The target is the DUF968 domain-containing protein from Mesoterricola.

Target sequence: MAGLPYPKRVTYRNPRILDAARECDTCQNPECGAYMPNQIVACHSNNLEDGKGAGHKAHDVPAFLCPMCHHRVDGRPEGGPLLPRAERDRIFYLSAYHTTLWLLQSGTMKRVA

Starting binder sequence: MEELSSEMLEQLISMFRMAKKYPKEGNKMLIPILEELKKYGISLEEAYKMFGSEDPEAFLKGLDQVIEELEKQLKKVKKKR

Every structure and outcome here is a computed prediction rather than a measurement.

## Variant 1: M15T

Here M15T, in the binder's first helix, keeps predicted binding steady. Methionine lies against target V61, Y97 and T100. The shorter threonine gives up V61 but hydrogen-bonds to T100, which may compensate. The parent sequence, meaning the best design so far, stays unchanged.

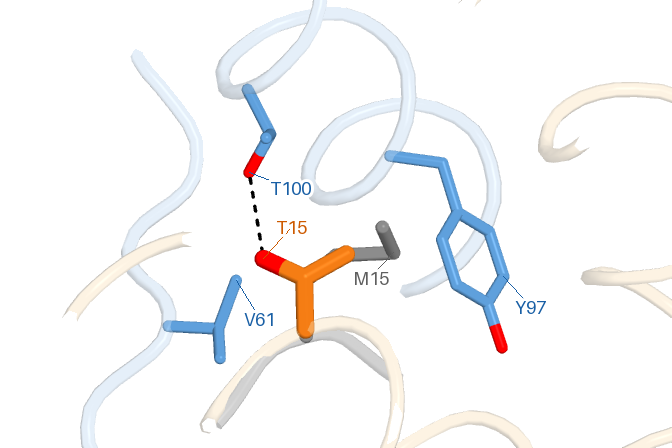
M15T near target V61, Y97 and T100, with the old side chain gray, the new one orange and target residues blue. Dashes in these pictures mark polar contacts in a single prediction; only those that persist from model to model count as bonds in the text.

## Variant 2: E36W

Upon E36W, in the second helix, the complex is predicted to form less readily. Tryptophan still touches target L101, L104 and Q105 but loses glutamate's hydrogen bond to Q105. Binder L37 and Y40 also lose interactions with target L104, suggesting that the bulky ring disturbs its neighbors.

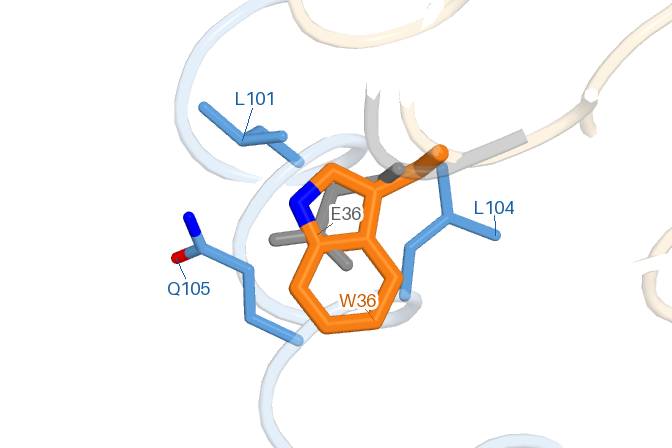
E36W beside target L101, L104 and Q105.

## Variant 3: M18E

If M18E is engineered into the first helix, the target is expected to find the binder a looser partner. Methionine nestles against target V61, Y93 and Y97, whereas glutamate only grazes Y93. A charged group probably suits this hydrophobic patch poorly.

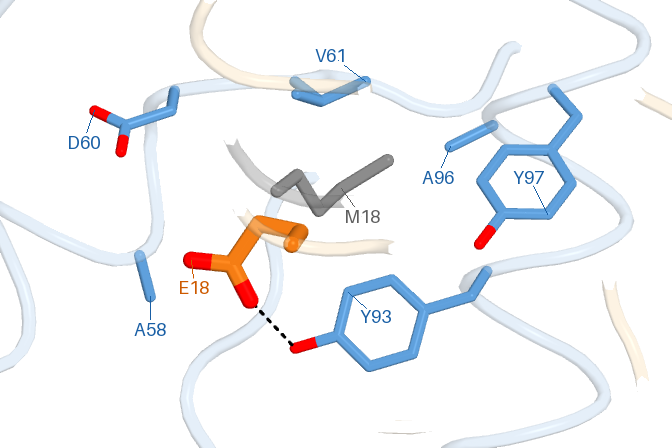
M18E with target V61, Y93 and Y97.

## Variant 4: Q11H

Here Q11H, in the first helix, leaves modelled binding about level. Glutamine touches target I17 and hydrogen-bonds to the D60 backbone. Histidine keeps I17, bonds to T100 instead, and reaches V61 and L103. The exchange appears even, and the edit is not retained.

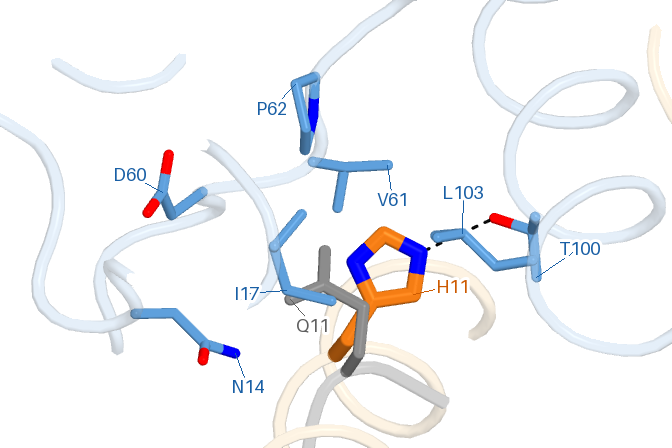
Q11H among target I17, D60, V61, T100 and L103.

## Variant 5: I33V

Upon I33V, in the second helix, the modelled complex forms more readily. Both side chains touch target L101, so the benefit may come from the smaller valine letting the binder settle differently. Binder S14 gains a hydrogen bond to the target H59 backbone, while binder M8 and L12 leave target L104 and gain I17 and M109, respectively. Binder S5 loses its bond to the target M109 backbone. This variant becomes the parent sequence.

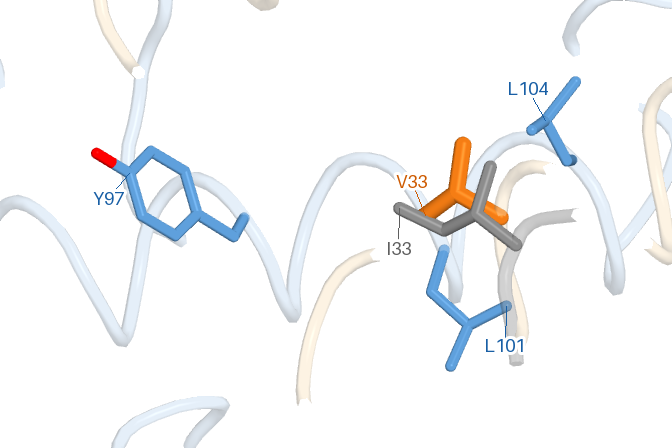
I33V near target Y97, L101 and L104.

## Variant 6: M18K

With M18K, the binder is predicted to be a much looser partner. Lysine forms a salt bridge with target D50 and keeps Y93, but abandons V61 and Y97. The new charge pair apparently cannot repay the lost hydrophobic packing.

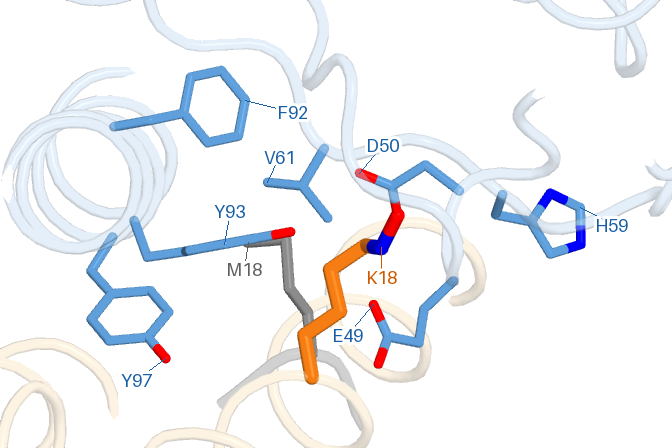
M18K with target D50, V61, Y93 and Y97.

## Variant 7: E25L

Here E25L, in the loop between the helices, lowers predicted binding. In the parent sequence, glutamate forms a salt bridge with target R90 and touches L94. Leucine rests against R90, Y93 and L94, and the binder shifts position. Pairing with the arginine's charge seems more valuable than extra nonpolar contact.

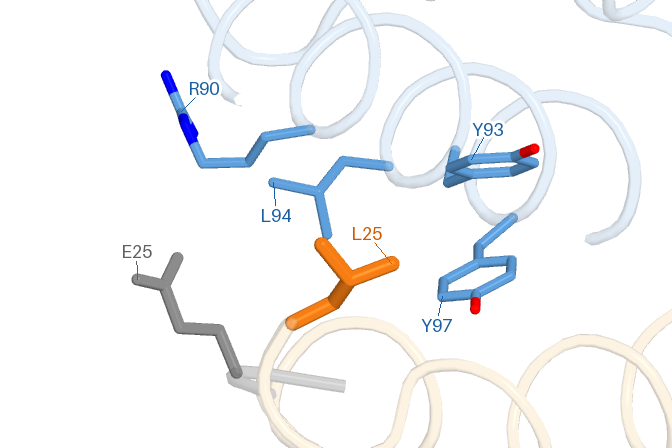
E25L near target R90, Y93 and L94, with the old binder overlaid on the new pose.

## Variant 8: Y40R

Upon Y40R, in the second helix, the complex is expected to form about as readily. Tyrosine contacts target L104 and K110. As the binder shifts, arginine loses K110 but keeps L104 and hydrogen-bonds to its backbone, perhaps offsetting the loss. The parent sequence keeps tyrosine.

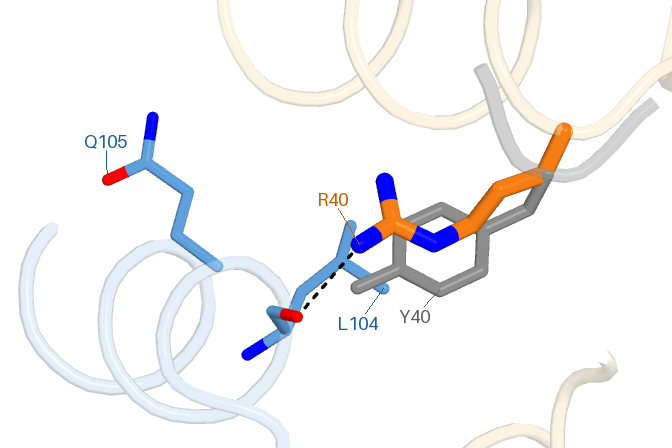
Y40R beside target L104 and Q105, with the old binder overlaid on the new pose.

## Variant 9: R17E

If R17E is introduced into the first helix, the binder becomes a looser partner in the prediction. Arginine hydrogen-bonds to target H56, while glutamate makes no lasting contact. Both the shorter reach and the reversed charge could contribute.

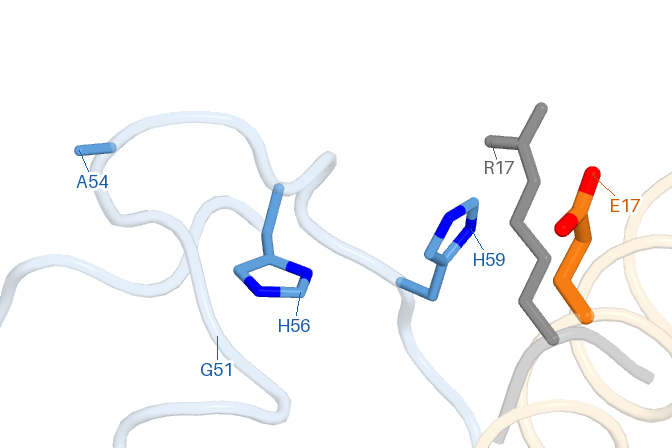
R17E near target G51, A54, H56 and H59.

## Variant 10: Y22A

Here Y22A, in the connecting loop, reduces computed binding. Tyrosine lies against target R90 and Y93, and its backbone hydrogen-bonds to Y97. Alanine retains only Y93. Binder E25 also loses its salt bridge to target R90, so the ring may help organize this region.

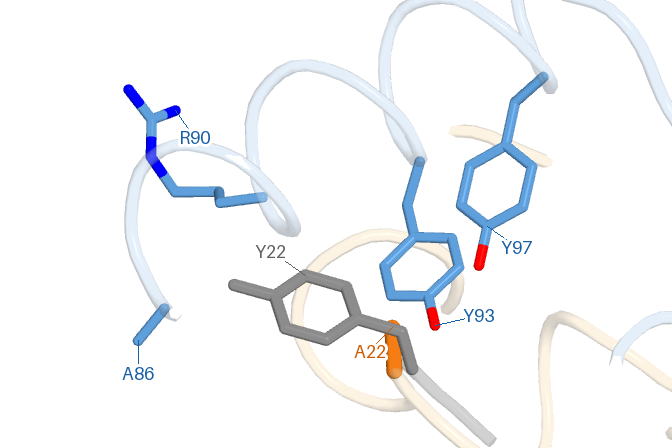
Y22A with target R90, Y93 and Y97.

## Variant 11: M18L

Upon M18L, the predicted complex forms far less readily. Leucine touches target V61, Y93 and Y97 just as methionine does, so these contacts do not explain the drop. Its branched shape may displace the helix, since binder Q11 loses its hydrogen bond to the target D60 backbone.

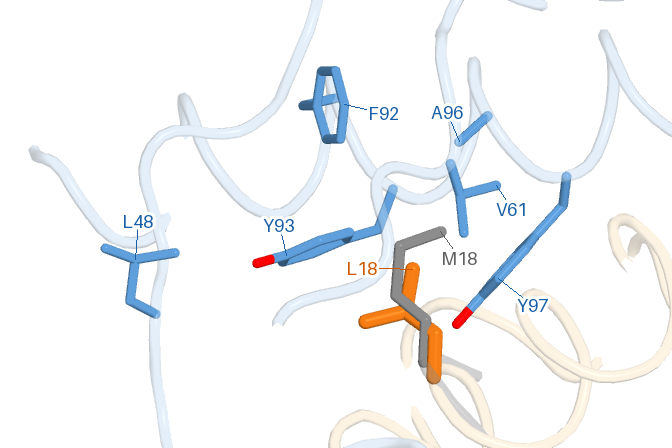
M18L against target V61, Y93 and Y97.

## Variant 12: Q11T

If Q11T is introduced, the target is expected to hold the binder more loosely. Threonine keeps target I17 and hydrogen-bonds to target Y12, but gives up H59 and the D60 backbone. Binder E10 and S14 also lose target H59, suggesting a weaker grip on that loop.

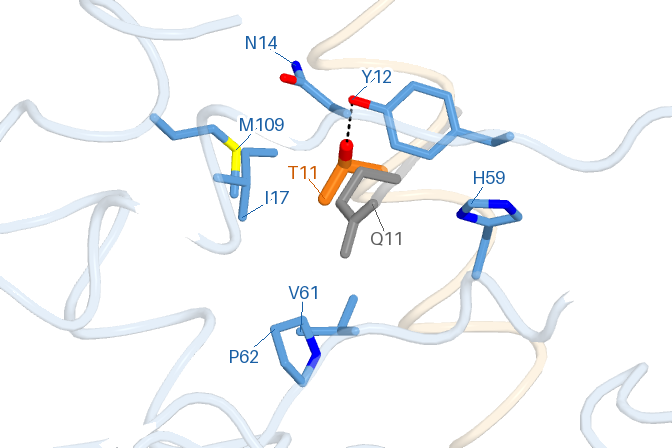
Q11T among target Y12, I17 and H59.

## Variant 13: L37Y

Here L37Y, in the second helix, lowers modelled binding. Either residue contacts target L104, but with tyrosine the binder shifts, and its M8, E10 and L12 separate from target I17, H59 and M109, respectively. The ring may be too large for the original arrangement.

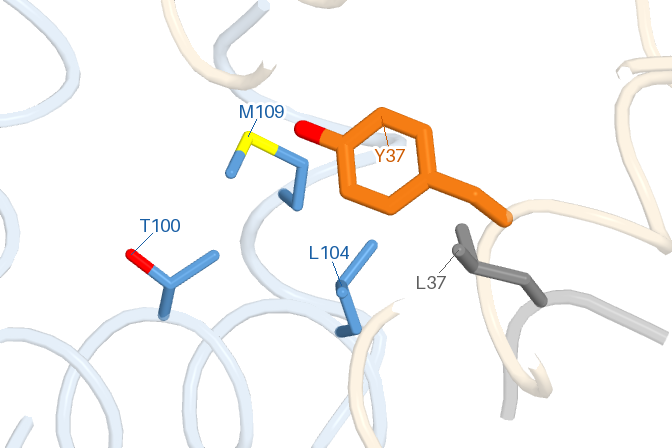
L37Y near target T100, L104 and M109.

## Variant 14: L30W

Upon L30W, in the second helix, the complex is predicted to form less readily. Tryptophan keeps leucine's contact with target Y97 and adds a hydrogen bond to Y93. However, binder Q11 loses its bond to target D60, so accommodating the ring probably carries a cost elsewhere.

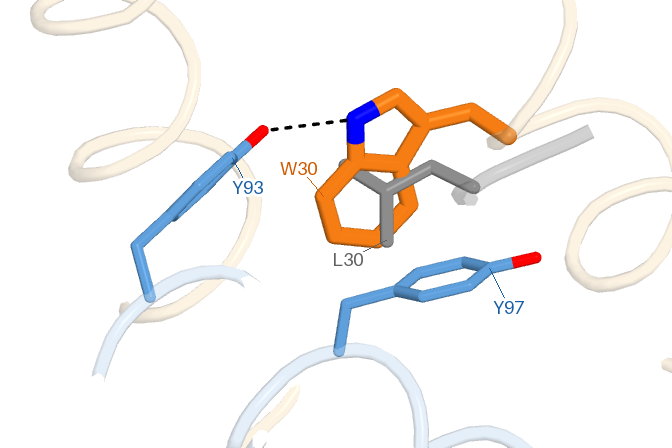
L30W beside target Y93 and Y97.

## Variant 15: E36K

With E36K, the binder is modelled as a looser partner. Lysine, like glutamate, touches target L104 and Q105, leaving no obvious local explanation. As with E36W, binder L37 loses target L104, which hints that glutamate favors the neighboring packing.

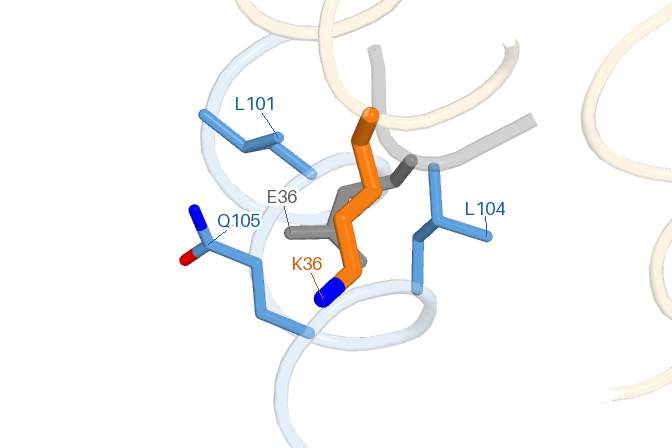
E36K with target L101, L104 and Q105.

## Variant 16: M15L

Here M15L weakens predicted binding. Like threonine, leucine keeps target Y97 and T100 and loses V61, but its side chain cannot offer a compensating hydrogen bond. The bond from binder Q11 to target D60 also disappears, which may add to the cost.

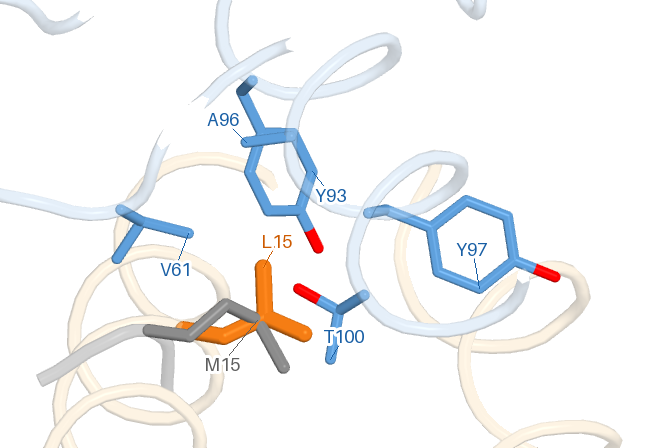
M15L near target V61, Y97 and T100.

## Variant 17: L12I

Upon L12I, in the first helix, the computed complex forms more readily. Leucine and isoleucine both rest against target M109, so the contacts do not account for the gain. Branching nearer the backbone may give a closer fit. This edit joins I33V in the parent sequence.

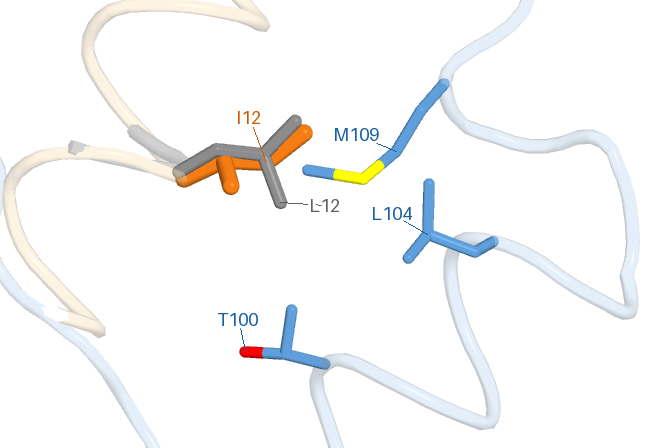
L12I beside target T100, L104 and M109.

## Variant 18: M18K

If M18K is engineered into this new parent sequence, the target is expected to find it a far looser partner. Methionine contacts target D50, V61, Y93 and Y97. Lysine keeps only Y93, this time without a salt bridge, again suggesting that the patch disfavors charge.

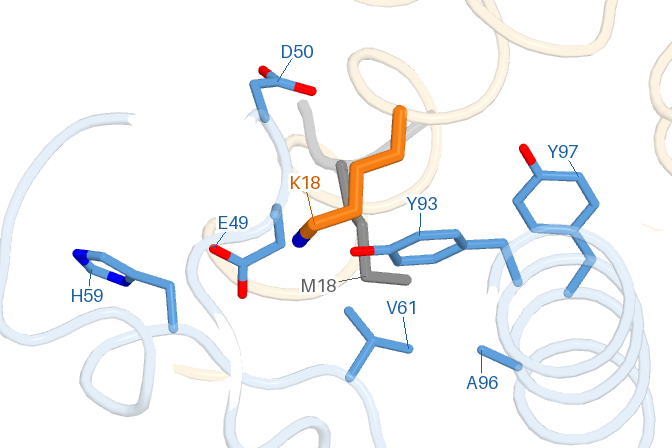
M18K among target D50, V61, Y93 and Y97.

## Variant 19: Q11A

Here Q11A sharply lowers predicted binding. Glutamine contacts target I17, H59 and M109 and hydrogen-bonds to H59 and the D60 backbone. Alanine merely brushes I17, D60 and V61, and binder E7 loses its bonds to target Y12 and N14. Together with the histidine and threonine variants, this suggests that the position needs both reach and hydrogen bonding.

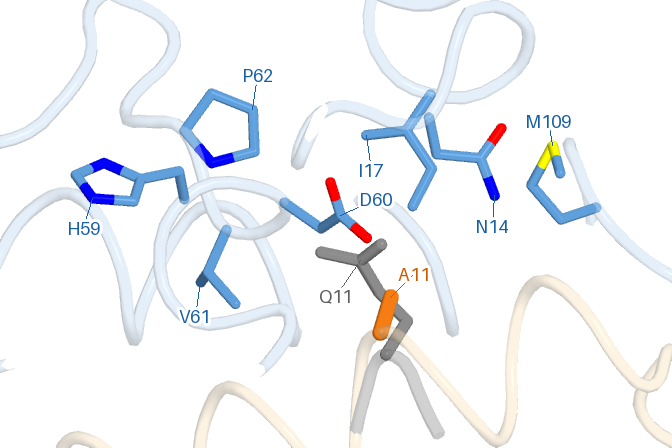
Q11A with target I17, H59, D60 and M109.

## The final design

The best design carries L12I and I33V and is predicted to bind far better than the starting binder.

Final sequence: MEELSSEMLEQIISMFRMAKKYPKEGNKMLIPVLEELKKYGISLEEAYKMFGSEDPEAFLKGLDQVIEELEKQLKKVKKKR

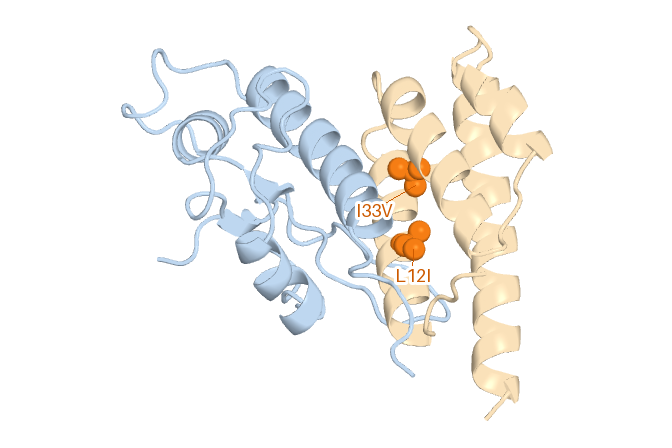
The final complex, with the target pale blue, the binder pale orange and the side chains changed by L12I and I33V as orange spheres.

## What the target favors

The predictions depend most on binder M18 and Q11. Position 18 favors flexible, unbranched methionine against target V61, Y93 and Y97, where neither a charge nor leucine substitutes well. Position 11 favors a polar side chain long enough to hydrogen-bond to target D60 or T100, as glutamine and histidine do, respectively. Between them, position 15 accepts methionine or threonine better than leucine.

Around this core, the models favor binder R17 for bonding to target H56, Y22 for packing on target R90 and Y93, and E25 for pairing with target R90. Binder position 36 prefers glutamate to tryptophan or lysine, while position 40 tolerates tyrosine or arginine.

The predicted gains come from subtle aliphatic edits: isoleucine at binder position 12, against target M109, and valine at 33, against target L101. Larger aromatic replacements at binder positions 30, 36 and 37 are disfavored, even when they add contacts, probably because they disturb interactions elsewhere.